The starting design is an antibody Fv that sits against a Cupin 2 conserved barrel domain-containing protein from Pseudonocardiaceae.

Target: MFERHGFVFHPHASPSNGGSTQIALWTVEVPADAESERHQVDKEEVFHVLEGSVTINDVAAGAGDTVVVPPHLEFQLVGGPAKVLVATSVGITGLVGDQRITPPWAV

Starting design: VH: EVQLQQSGPELVKPGASVKISCKASGYTFTDSNMNWVKQSHGKSLEWIGDIKAKNGHASYNQKFKARATLTVDKSSSTAYMELRSLTSEDSAVYYCVKTDFKFFGLNAGDVWGTGTTVTVSS VL: DIVMTQSPASLAVSLGQRATISCRASKSLSENGYSQLHWYQQKPGQPPKLLIYLVSKLASGVPVRFSGSGSGTDFTLNIHPVEEEDVATYYCQHVDFTTITFGSGTKLEIK

Structure prediction before any mutation:
Amino acid sequence: MFERHGFVFHPHASPSNGGSTQIALWTVEVPADAESERHQVDKEEVFHVLEGSVTINDVAAGAGDTVVVPPHLEFQLVGGPAKVLVATSVGITGLVGDQRITPPWAV
Amino acid sequence: EVQLQQSGPELVKPGASVKISCKASGYTFTDSNMNWVKQSHGKSLEWIGDIKAKNGHASYNQKFKARATLTVDKSSSTAYMELRSLTSEDSAVYYCVKTDFKFFGLNAGDVWGTGTTVTVSS
Amino acid sequence: DIVMTQSPASLAVSLGQRATISCRASKSLSENGYSQLHWYQQKPGQPPKLLIYLVSKLASGVPVRFSGSGSGTDFTLNIHPVEEEDVATYYCQHVDFTTITFGSGTKLEIK
């Protein structure tokens, strides 16, 4: 797992987790009063809230809700506490300002 | 200009605690993370942890997690590091270090504090 | 956990010559898309100062005689030409999502 500033990422499927070649899947625990950096990714992300509540791309979501964020749209996570299941494509990269990054829980 | 002014030297006994302050000026305090770094014997650098000034969420080096507590006071733009159960190996200079607010982005220590010498003696 | 090994531990270089400082990671940093590598300069009696970030980018106010390069496990700081004011200890730093690790330091002296 990967932890920083109260966010906890639990990888479930990726090339290094069960040998997934197309789908990356993880759960993120979002802390109370969370505010992620605004960023965009180059693949579609599906956020499914398992517990609690969080605002994703300015959409308030609670348990059972799903938010789809298209590629190349800048967004952030705000609020918590929540537990969110995230699905996307293997090979996803993020852009924060002009810096390109690869989420370690998706590789 | 960005400045990080730290509290003065501390002389403490083994088993005691110390709380070091770091007052920030010249930038928006809540836009950044405050890191803490230990320098032993004027050479070895160790990251203790960092704290997001906006919401007070901290992350710790596992080595220090049981004994260190990072906090912020947004109203005074001041970060604090408390280190408990001190031993002689905790004698060092402690720095606060500003990094930009970067969850996914650049995390480089662009401004370092003045340093606080902690001496643990019997 | 990644260990950052610097070499040499110290070096003495004549004024006007090239100083080369190496930083080696125990695992390839190109396998971790979150990995960042930075260099700091610490002059005697002063706090460290950011010198180079993201392998090769100069921090504000840093002269172009400093340069950084590398990938994978091997990273290099070059100083050319070396000047009197460059007497310092140089540290590499690795940053990933969960950990921050400094190299052991390299002391530069003028001979």

Numbering runs sequentially along each chain. Heavy-chain CDR-H2 makes polar contacts around target Arg4, His5 and Glu35, while CDR-H3 lays aromatic rings around target Glu37. Light-chain Phe97 and Tyr34 cover the target's first strand and the region near its Trp105. All structures and binding outcomes here are predictions from modelled complexes, not measurements.

Trial 1. Heavy-chain Asp50 forms a salt bridge with target Arg4 and a hydrogen bond with His5. What does Asp50→Phe do to predicted affinity?

Result: Lowers it sharply. No reliable pose emerges. A bulky, uncharged ring probably cannot replace a carboxylate beside these polar residues.

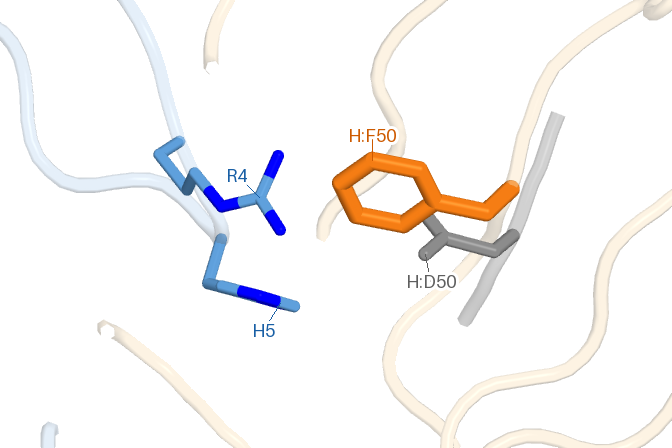
Heavy-chain Asp50→Phe beside target Arg4 and His5, with the old side chain gray, the new one orange and target residues blue. Only one of the repeated predictions is pictured each time, with dashes for its possible hydrogen bonds; the description keeps to bonds found in a majority of the models.

Trial 2. Heavy-chain Phe104 rests against target His39, Ile101 and Trp105, and heavy-chain Gly105 grazes target Val96. Does the Phe104→His, Gly105→Ser variant gain or lose predicted affinity?

Result: It loses affinity in the model. His104 only brushes target Asp98 and Gln99, and Ser105 finds no lasting partner. Lost hydrophobic packing is a likely cause, though neither substitution is isolated.

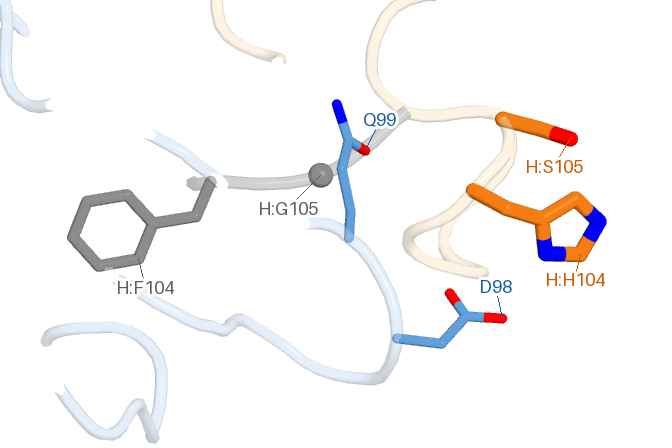
Heavy-chain Phe104→His and Gly105→Ser near target Asp98 and Gln99, with the parent overlaid on the new pose.

Trial 3. Light-chain Phe97 nestles among target Phe2, Glu3, Arg4, Phe9 and Trp105. Should you expect Phe97→Tyr to leave binding intact, or change it?

Result: Change it, for the worse, the model predicts. Tyrosine picks up target Pro104 but loses Glu3 and Phe9. Its hydroxyl may fit poorly in this largely aromatic pocket.

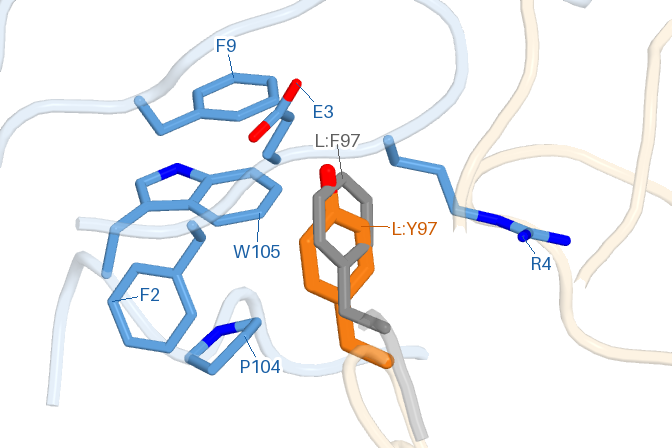
Light-chain Phe97→Tyr among target Phe2, Phe9, Pro104 and Trp105.

Trial 4. Heavy-chain Phe104→Lys replaces the ring lying against target His39, Ile101 and Trp105, and heavy-chain Gly105→Arg adds a side chain near target Val96. In predicted binding, is this an improvement or a regression over the parent sequence?

Result: A large regression. The variant cannot be placed with confidence. Two long, positive side chains probably suit this partly hydrophobic site badly.

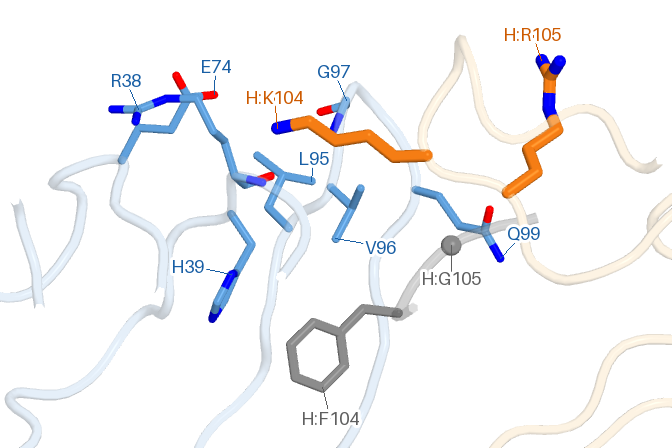
Heavy-chain Phe104→Lys and Gly105→Arg, laid onto the parent's pose, near target His39, Val96 and Gln99.

Trial 5. Heavy-chain Phe101 leans on target Glu37, and light-chain Phe97 fills the pocket by target Phe9 and Trp105. What do Phe101→Val and Phe97→Tyr together do to predicted affinity?

Result: Leave it about unchanged, so the parent sequence stays. Val101 scarcely reaches target Glu37, and Tyr97 packs only against target Phe2 and Pro104. Since tyrosine alone fares worse, valine seems to compensate, but the contacts do not show how.

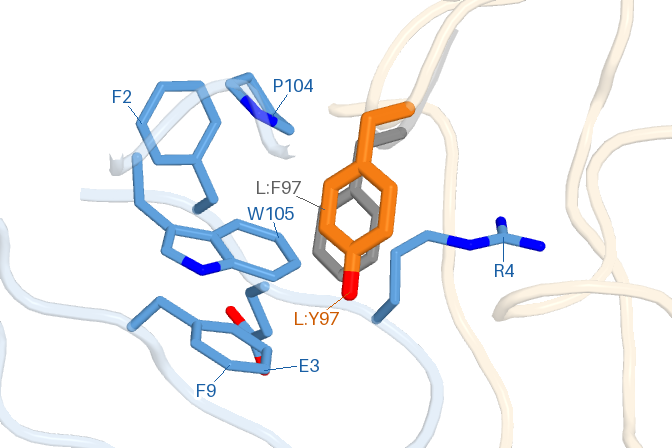
Light-chain Phe97→Tyr with target Phe2, Arg4, Phe9 and Pro104.

Trial 6. Heavy-chain Phe104 contacts target His39, Ile101 and Trp105, while light-chain Gly33 skims target Thr102. Does the Phe104→Ser, Gly33→Asn variant gain or lose predicted affinity?

Result: It is predicted to lose affinity. Both new residues make only glancing contacts, and the backbone bonds from heavy-chain positions 103 and 104 to target Glu37 disappear. Serine is plausibly too small to anchor the loop, though Asn33 may contribute.

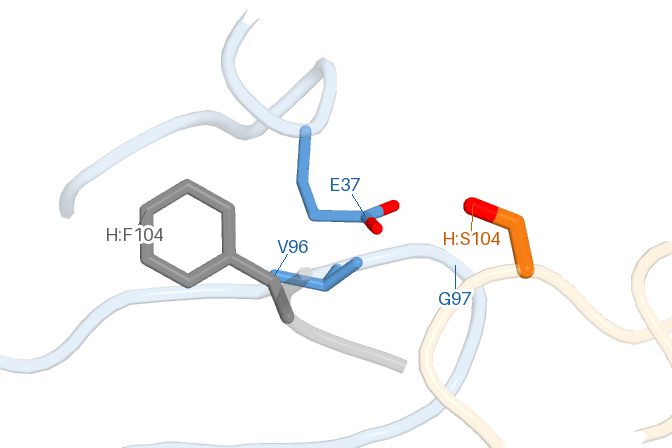
Heavy-chain Phe104→Ser near target Glu37, Val96 and Gly97, with the parent overlaid on the new pose.

Trial 7. Heavy-chain Leu106 just reaches target Gln99, and light-chain Phe97 sits against target Phe2, Phe9 and Trp105. Should you expect Leu106→Asp with Phe97→Val to leave binding intact, or change it?

Result: Expect a change for the worse. Asp106 has no stable contact. Val97 meets target Pro104 and Trp105 and bonds through its backbone to Arg4, but loses Phe2 and Phe9. Valine may be too short for the pocket, although the new charge could also matter.

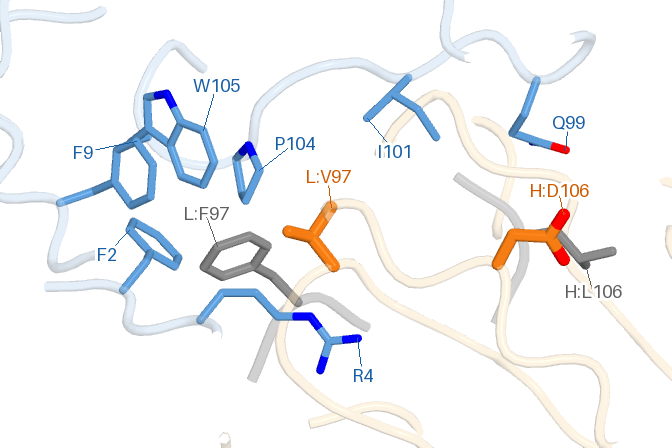
Light-chain Phe97→Val and heavy-chain Leu106→Asp with target Phe2, Phe9, Gln99 and Trp105.

Trial 8. Heavy-chain Phe101 lies against target Glu37, and light-chain Asn32 grazes target Pro104. In predicted binding, is the Phe101→Asp, Asn32→Tyr variant an improvement or a regression?

Result: An improvement, and both substitutions enter the parent sequence. Tyr32 makes a backbone-to-backbone hydrogen bond with target Thr102, while Asp101 has no consistent partner. Heavy-chain Lys65 gains a salt bridge to target Glu3, and heavy-chain Lys52 loses its bond to target Glu35. The new polar contacts may outweigh the losses, but neither substitution can take sole credit.

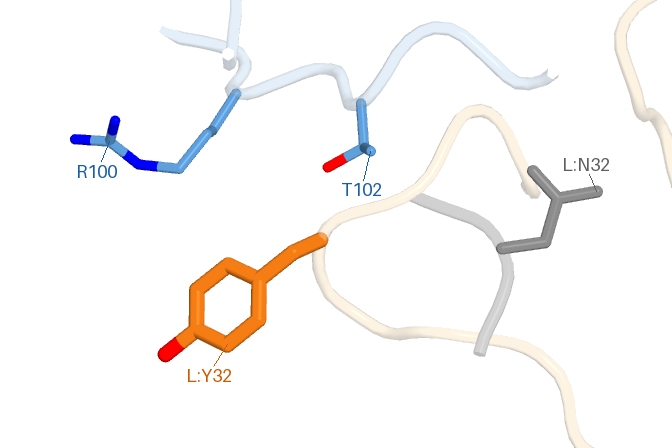
Light-chain Asn32→Tyr near target Arg100 and Thr102, with the previous parent overlaid on the new pose.

Trial 9. Heavy-chain Lys54 forms a salt bridge with target Glu35, and heavy-chain Asn55 hydrogen-bonds to the backbone of target Asp33. What do Lys54→Tyr and Asn55→Arg do to predicted affinity?

Result: Lower it. Tyr54 rests on target Glu35 and Arg55 takes over the salt bridge, but the backbone bond is gone. Relocating the charge apparently does not make up for that.

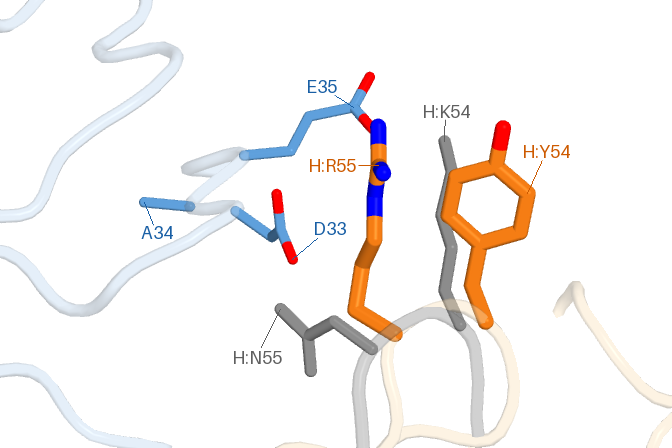
Heavy-chain Lys54→Tyr and Asn55→Arg beside target Asp33, Ala34 and Glu35.

Trial 10. Heavy-chain Phe103 presses against target Arg4, Phe7, Phe9 and Glu37. Does the Phe103→Leu variant gain or lose predicted affinity?

Result: It gains affinity in the model and becomes the parent sequence. Leu103 packs against target Arg4, Phe7 and Ser36 and keeps its backbone bond to Glu37. The heavy-chain Lys102 backbone now bonds to target Arg4, and heavy-chain Phe104 reaches target Phe9. The smaller, branched side chain probably lets the loop settle more snugly.

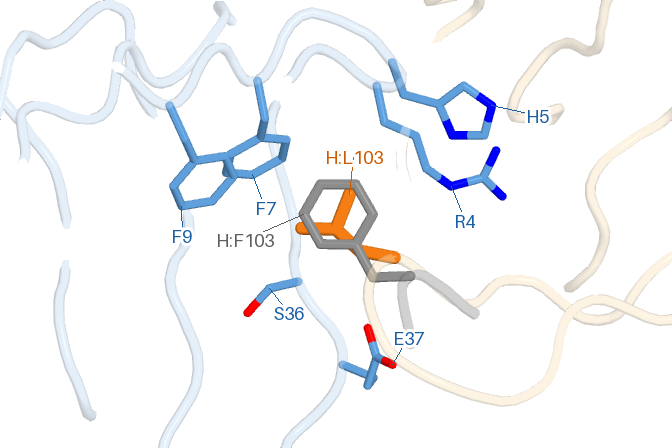
Heavy-chain Phe103→Leu among target Arg4, Phe7, Phe9, Ser36 and Glu37.

Trial 11. In this parent sequence, light-chain Phe97 touches target Phe2, Glu3, Arg4, Phe9 and Trp105. Should you expect Phe97→Tyr to leave binding intact here, or change it?

Result: Expect a large change for the worse. Tyr97 packs only against target Pro104, and heavy-chain Phe104 loses target Phe9 and His39. The hydroxyl seems to displace the ring, at a cost that depends on the surrounding sequence.

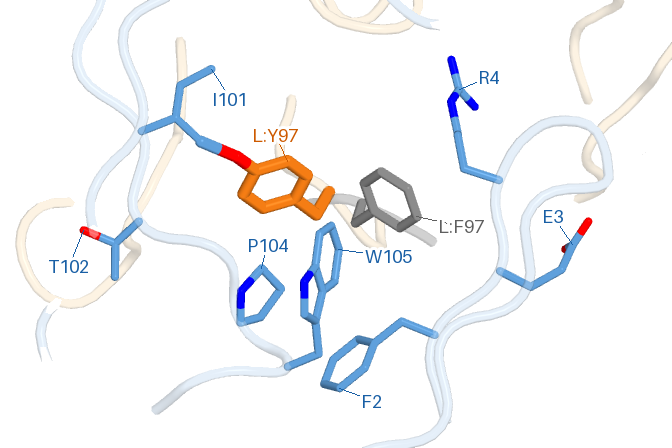
Light-chain Phe97→Tyr near target Phe2, Arg4, Pro104 and Trp105.

Trial 12. Heavy-chain Lys52 rests on target His5, while light-chain Glu31 has no regular target contact. In predicted binding, is the Lys52→Val, Glu31→Asp variant an improvement or a regression?

Result: An improvement, and both substitutions are carried forward. Val52 keeps the contact with target His5, and Asp31 remains unengaged. The salt bridge to target Arg4 passes from heavy-chain Asp50 to Asp101, and heavy-chain Asn55 bonds to the backbone of target Ala32. A compact, neutral valine may permit this rearrangement, though it is not tested alone.

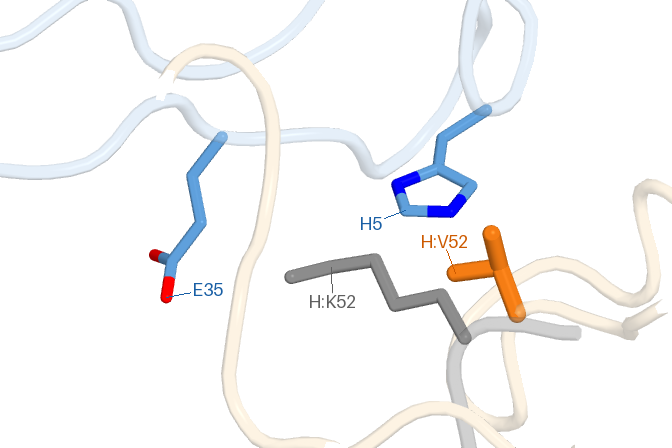
Heavy-chain Lys52→Val beside target His5 and Glu35.

Trial 13. Heavy-chain Phe104 now contacts target Ser36, His39, Val96, Ile101 and Trp105. What does Phe104→Leu do to predicted affinity?

Result: Lowers it. Leu104 retains the backbone bond to target Glu37 but packs only against Val96. Hydrophobicity alone appears insufficient, and the broad phenyl ring is probably needed to span this site.

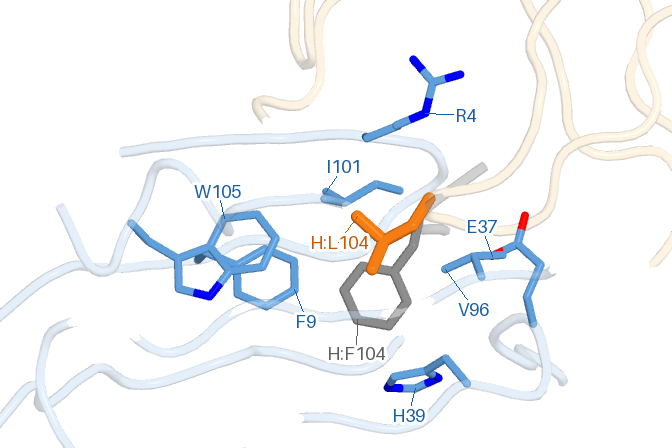
Heavy-chain Phe104→Leu among target His39, Val96, Ile101 and Trp105.

Trial 14. Heavy-chain Leu106 bonds through its backbone to target Gln99, and light-chain Phe97, in its aromatic pocket, does likewise to target Arg4. Does the Leu106→Gly, Phe97→Trp variant gain or lose predicted affinity?

Result: It is predicted to lose affinity. Gly106 keeps its bond. Trp97 retains most of the packing and adds target Pro104, but loses Glu3 and the Arg4 bond. The larger ring, a more flexible loop or both could be responsible.

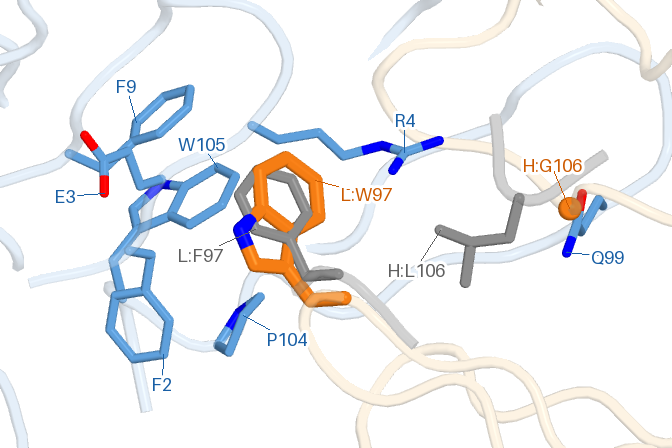
Light-chain Phe97→Trp and heavy-chain Leu106→Gly with target Arg4, Phe9, Gln99 and Trp105.

Trial 15. Heavy-chain Lys54 pairs with target Glu35, and heavy-chain Phe104 spans the site around target His39, Val96 and Trp105. Should you expect Lys54→Tyr with Phe104→His to leave binding intact, or change it?

Result: Change it, much for the worse, by prediction. The pose shifts, leaving Tyr54 grazing target Asp33 and Glu35, and His104 hardly reaching target Val96. Losing a salt bridge and a hydrophobic anchor together likely explains the drop.

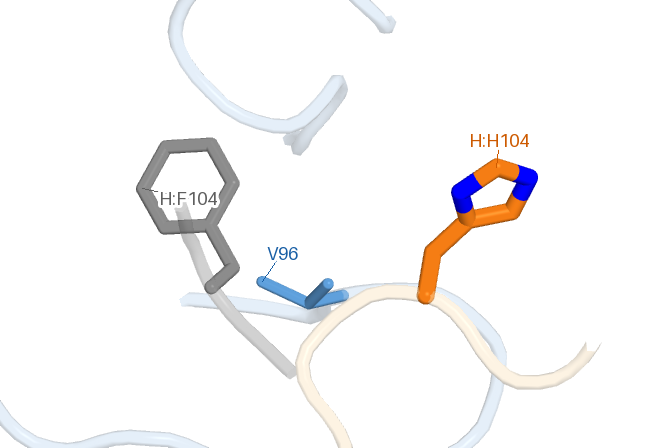
Heavy-chain Phe104→His near target Val96, with the parent overlaid on the new pose.

Trial 16. Heavy-chain Leu103 lies against target Phe7, Phe9 and Ser36, and both it and heavy-chain Gly105 make backbone bonds to target Arg4 and Glu37. In predicted binding, is the Leu103→Met, Gly105→Gln variant an improvement or a regression?

Result: A large regression. Met103 preserves the packing but loses its bond to target Arg4, while Gln105 bonds to that arginine but not to target Glu37. A side chain at position 105 may crowd this tight backbone network, though methionine could share the blame.

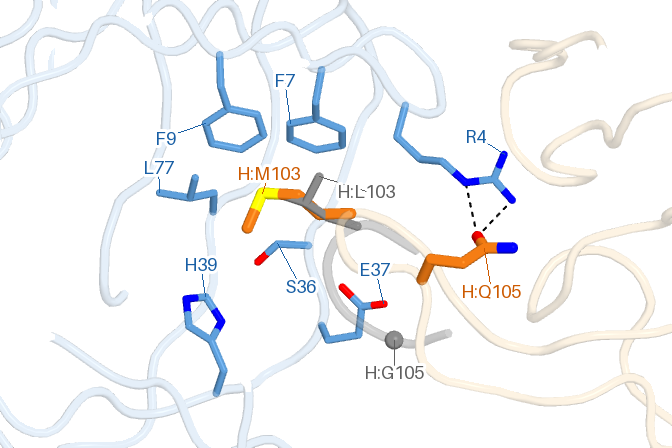
Heavy-chain Leu103→Met and Gly105→Gln among target Arg4, Phe7, Phe9 and Glu37.

Trial 17. Heavy-chain Val52 touches target His5, and light-chain Gly33 skims target Thr102. What do Val52→Tyr and Gly33→Thr do to predicted affinity?

Result: Lower it sharply. Tyr52 still meets target His5, and Thr33 packs against target Thr102, Pro104 and Val107. However, heavy-chain Asp50 and Asn55 lose their respective hydrogen bonds to target His5 and Ala32. Tyrosine's bulk may disturb CDR-H2, though its effect cannot be separated from threonine's.

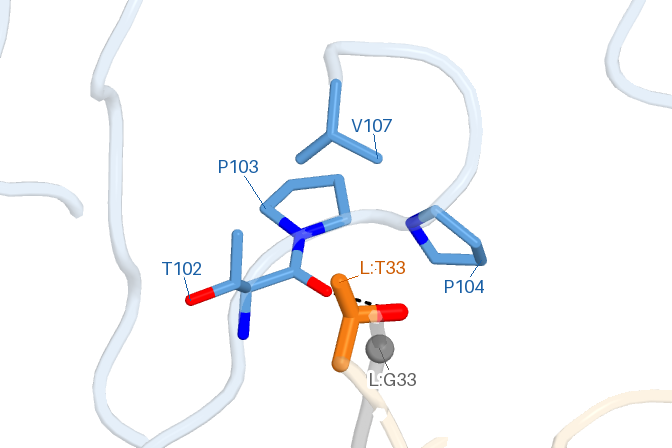
Light-chain Gly33→Thr beside target Thr102, Pro104 and Val107.

The best design comes from trial 12 and is predicted to bind far better than the start, with a confidently modelled interface. It carries heavy-chain Lys52→Val, Phe101→Asp and Phe103→Leu, with light-chain Glu31→Asp and Asn32→Tyr.

Final design: VH: EVQLQQSGPELVKPGASVKISCKASGYTFTDSNMNWVKQSHGKSLEWIGDIVAKNGHASYNQKFKARATLTVDKSSSTAYMELRSLTSEDSAVYYCVKTDDKLFGLNAGDVWGTGTTVTVSS VL: DIVMTQSPASLAVSLGQRATISCRASKSLSDYGYSQLHWYQQKPGQPPKLLIYLVSKLASGVPVRFSGSGSGTDFTLNIHPVEEEDVATYYCQHVDFTTITFGSGTKLEIK

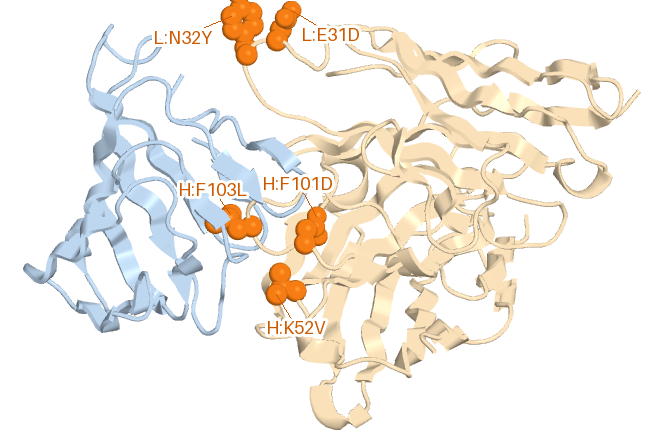
The final complex, with the target pale blue, the binder pale orange and side chains that differ from the start as orange spheres.

Against this target, the predictions favor two phenylalanine anchors: heavy-chain Phe104 by target His39, Ile101 and Trp105, and light-chain Phe97 by target Phe2, Phe9 and Trp105. They favor leucine at heavy-chain 103 and probably glycine at 105, where the loop's backbone bonds to target Arg4 and Glu37. Around this core, paired substitutions suggest a compact heavy-chain Val52 on target His5, an acidic heavy-chain Asp101 for target Arg4, and light-chain Tyr32 near target Thr102. The predictions also favor keeping heavy-chain Asp50, Lys54 and Asn55 as polar partners for target His5, Glu35 and the Ala32 backbone. They argue against resizing either anchor or making it polar, and against putting bulky rings at heavy-chain 50, 52 or 54.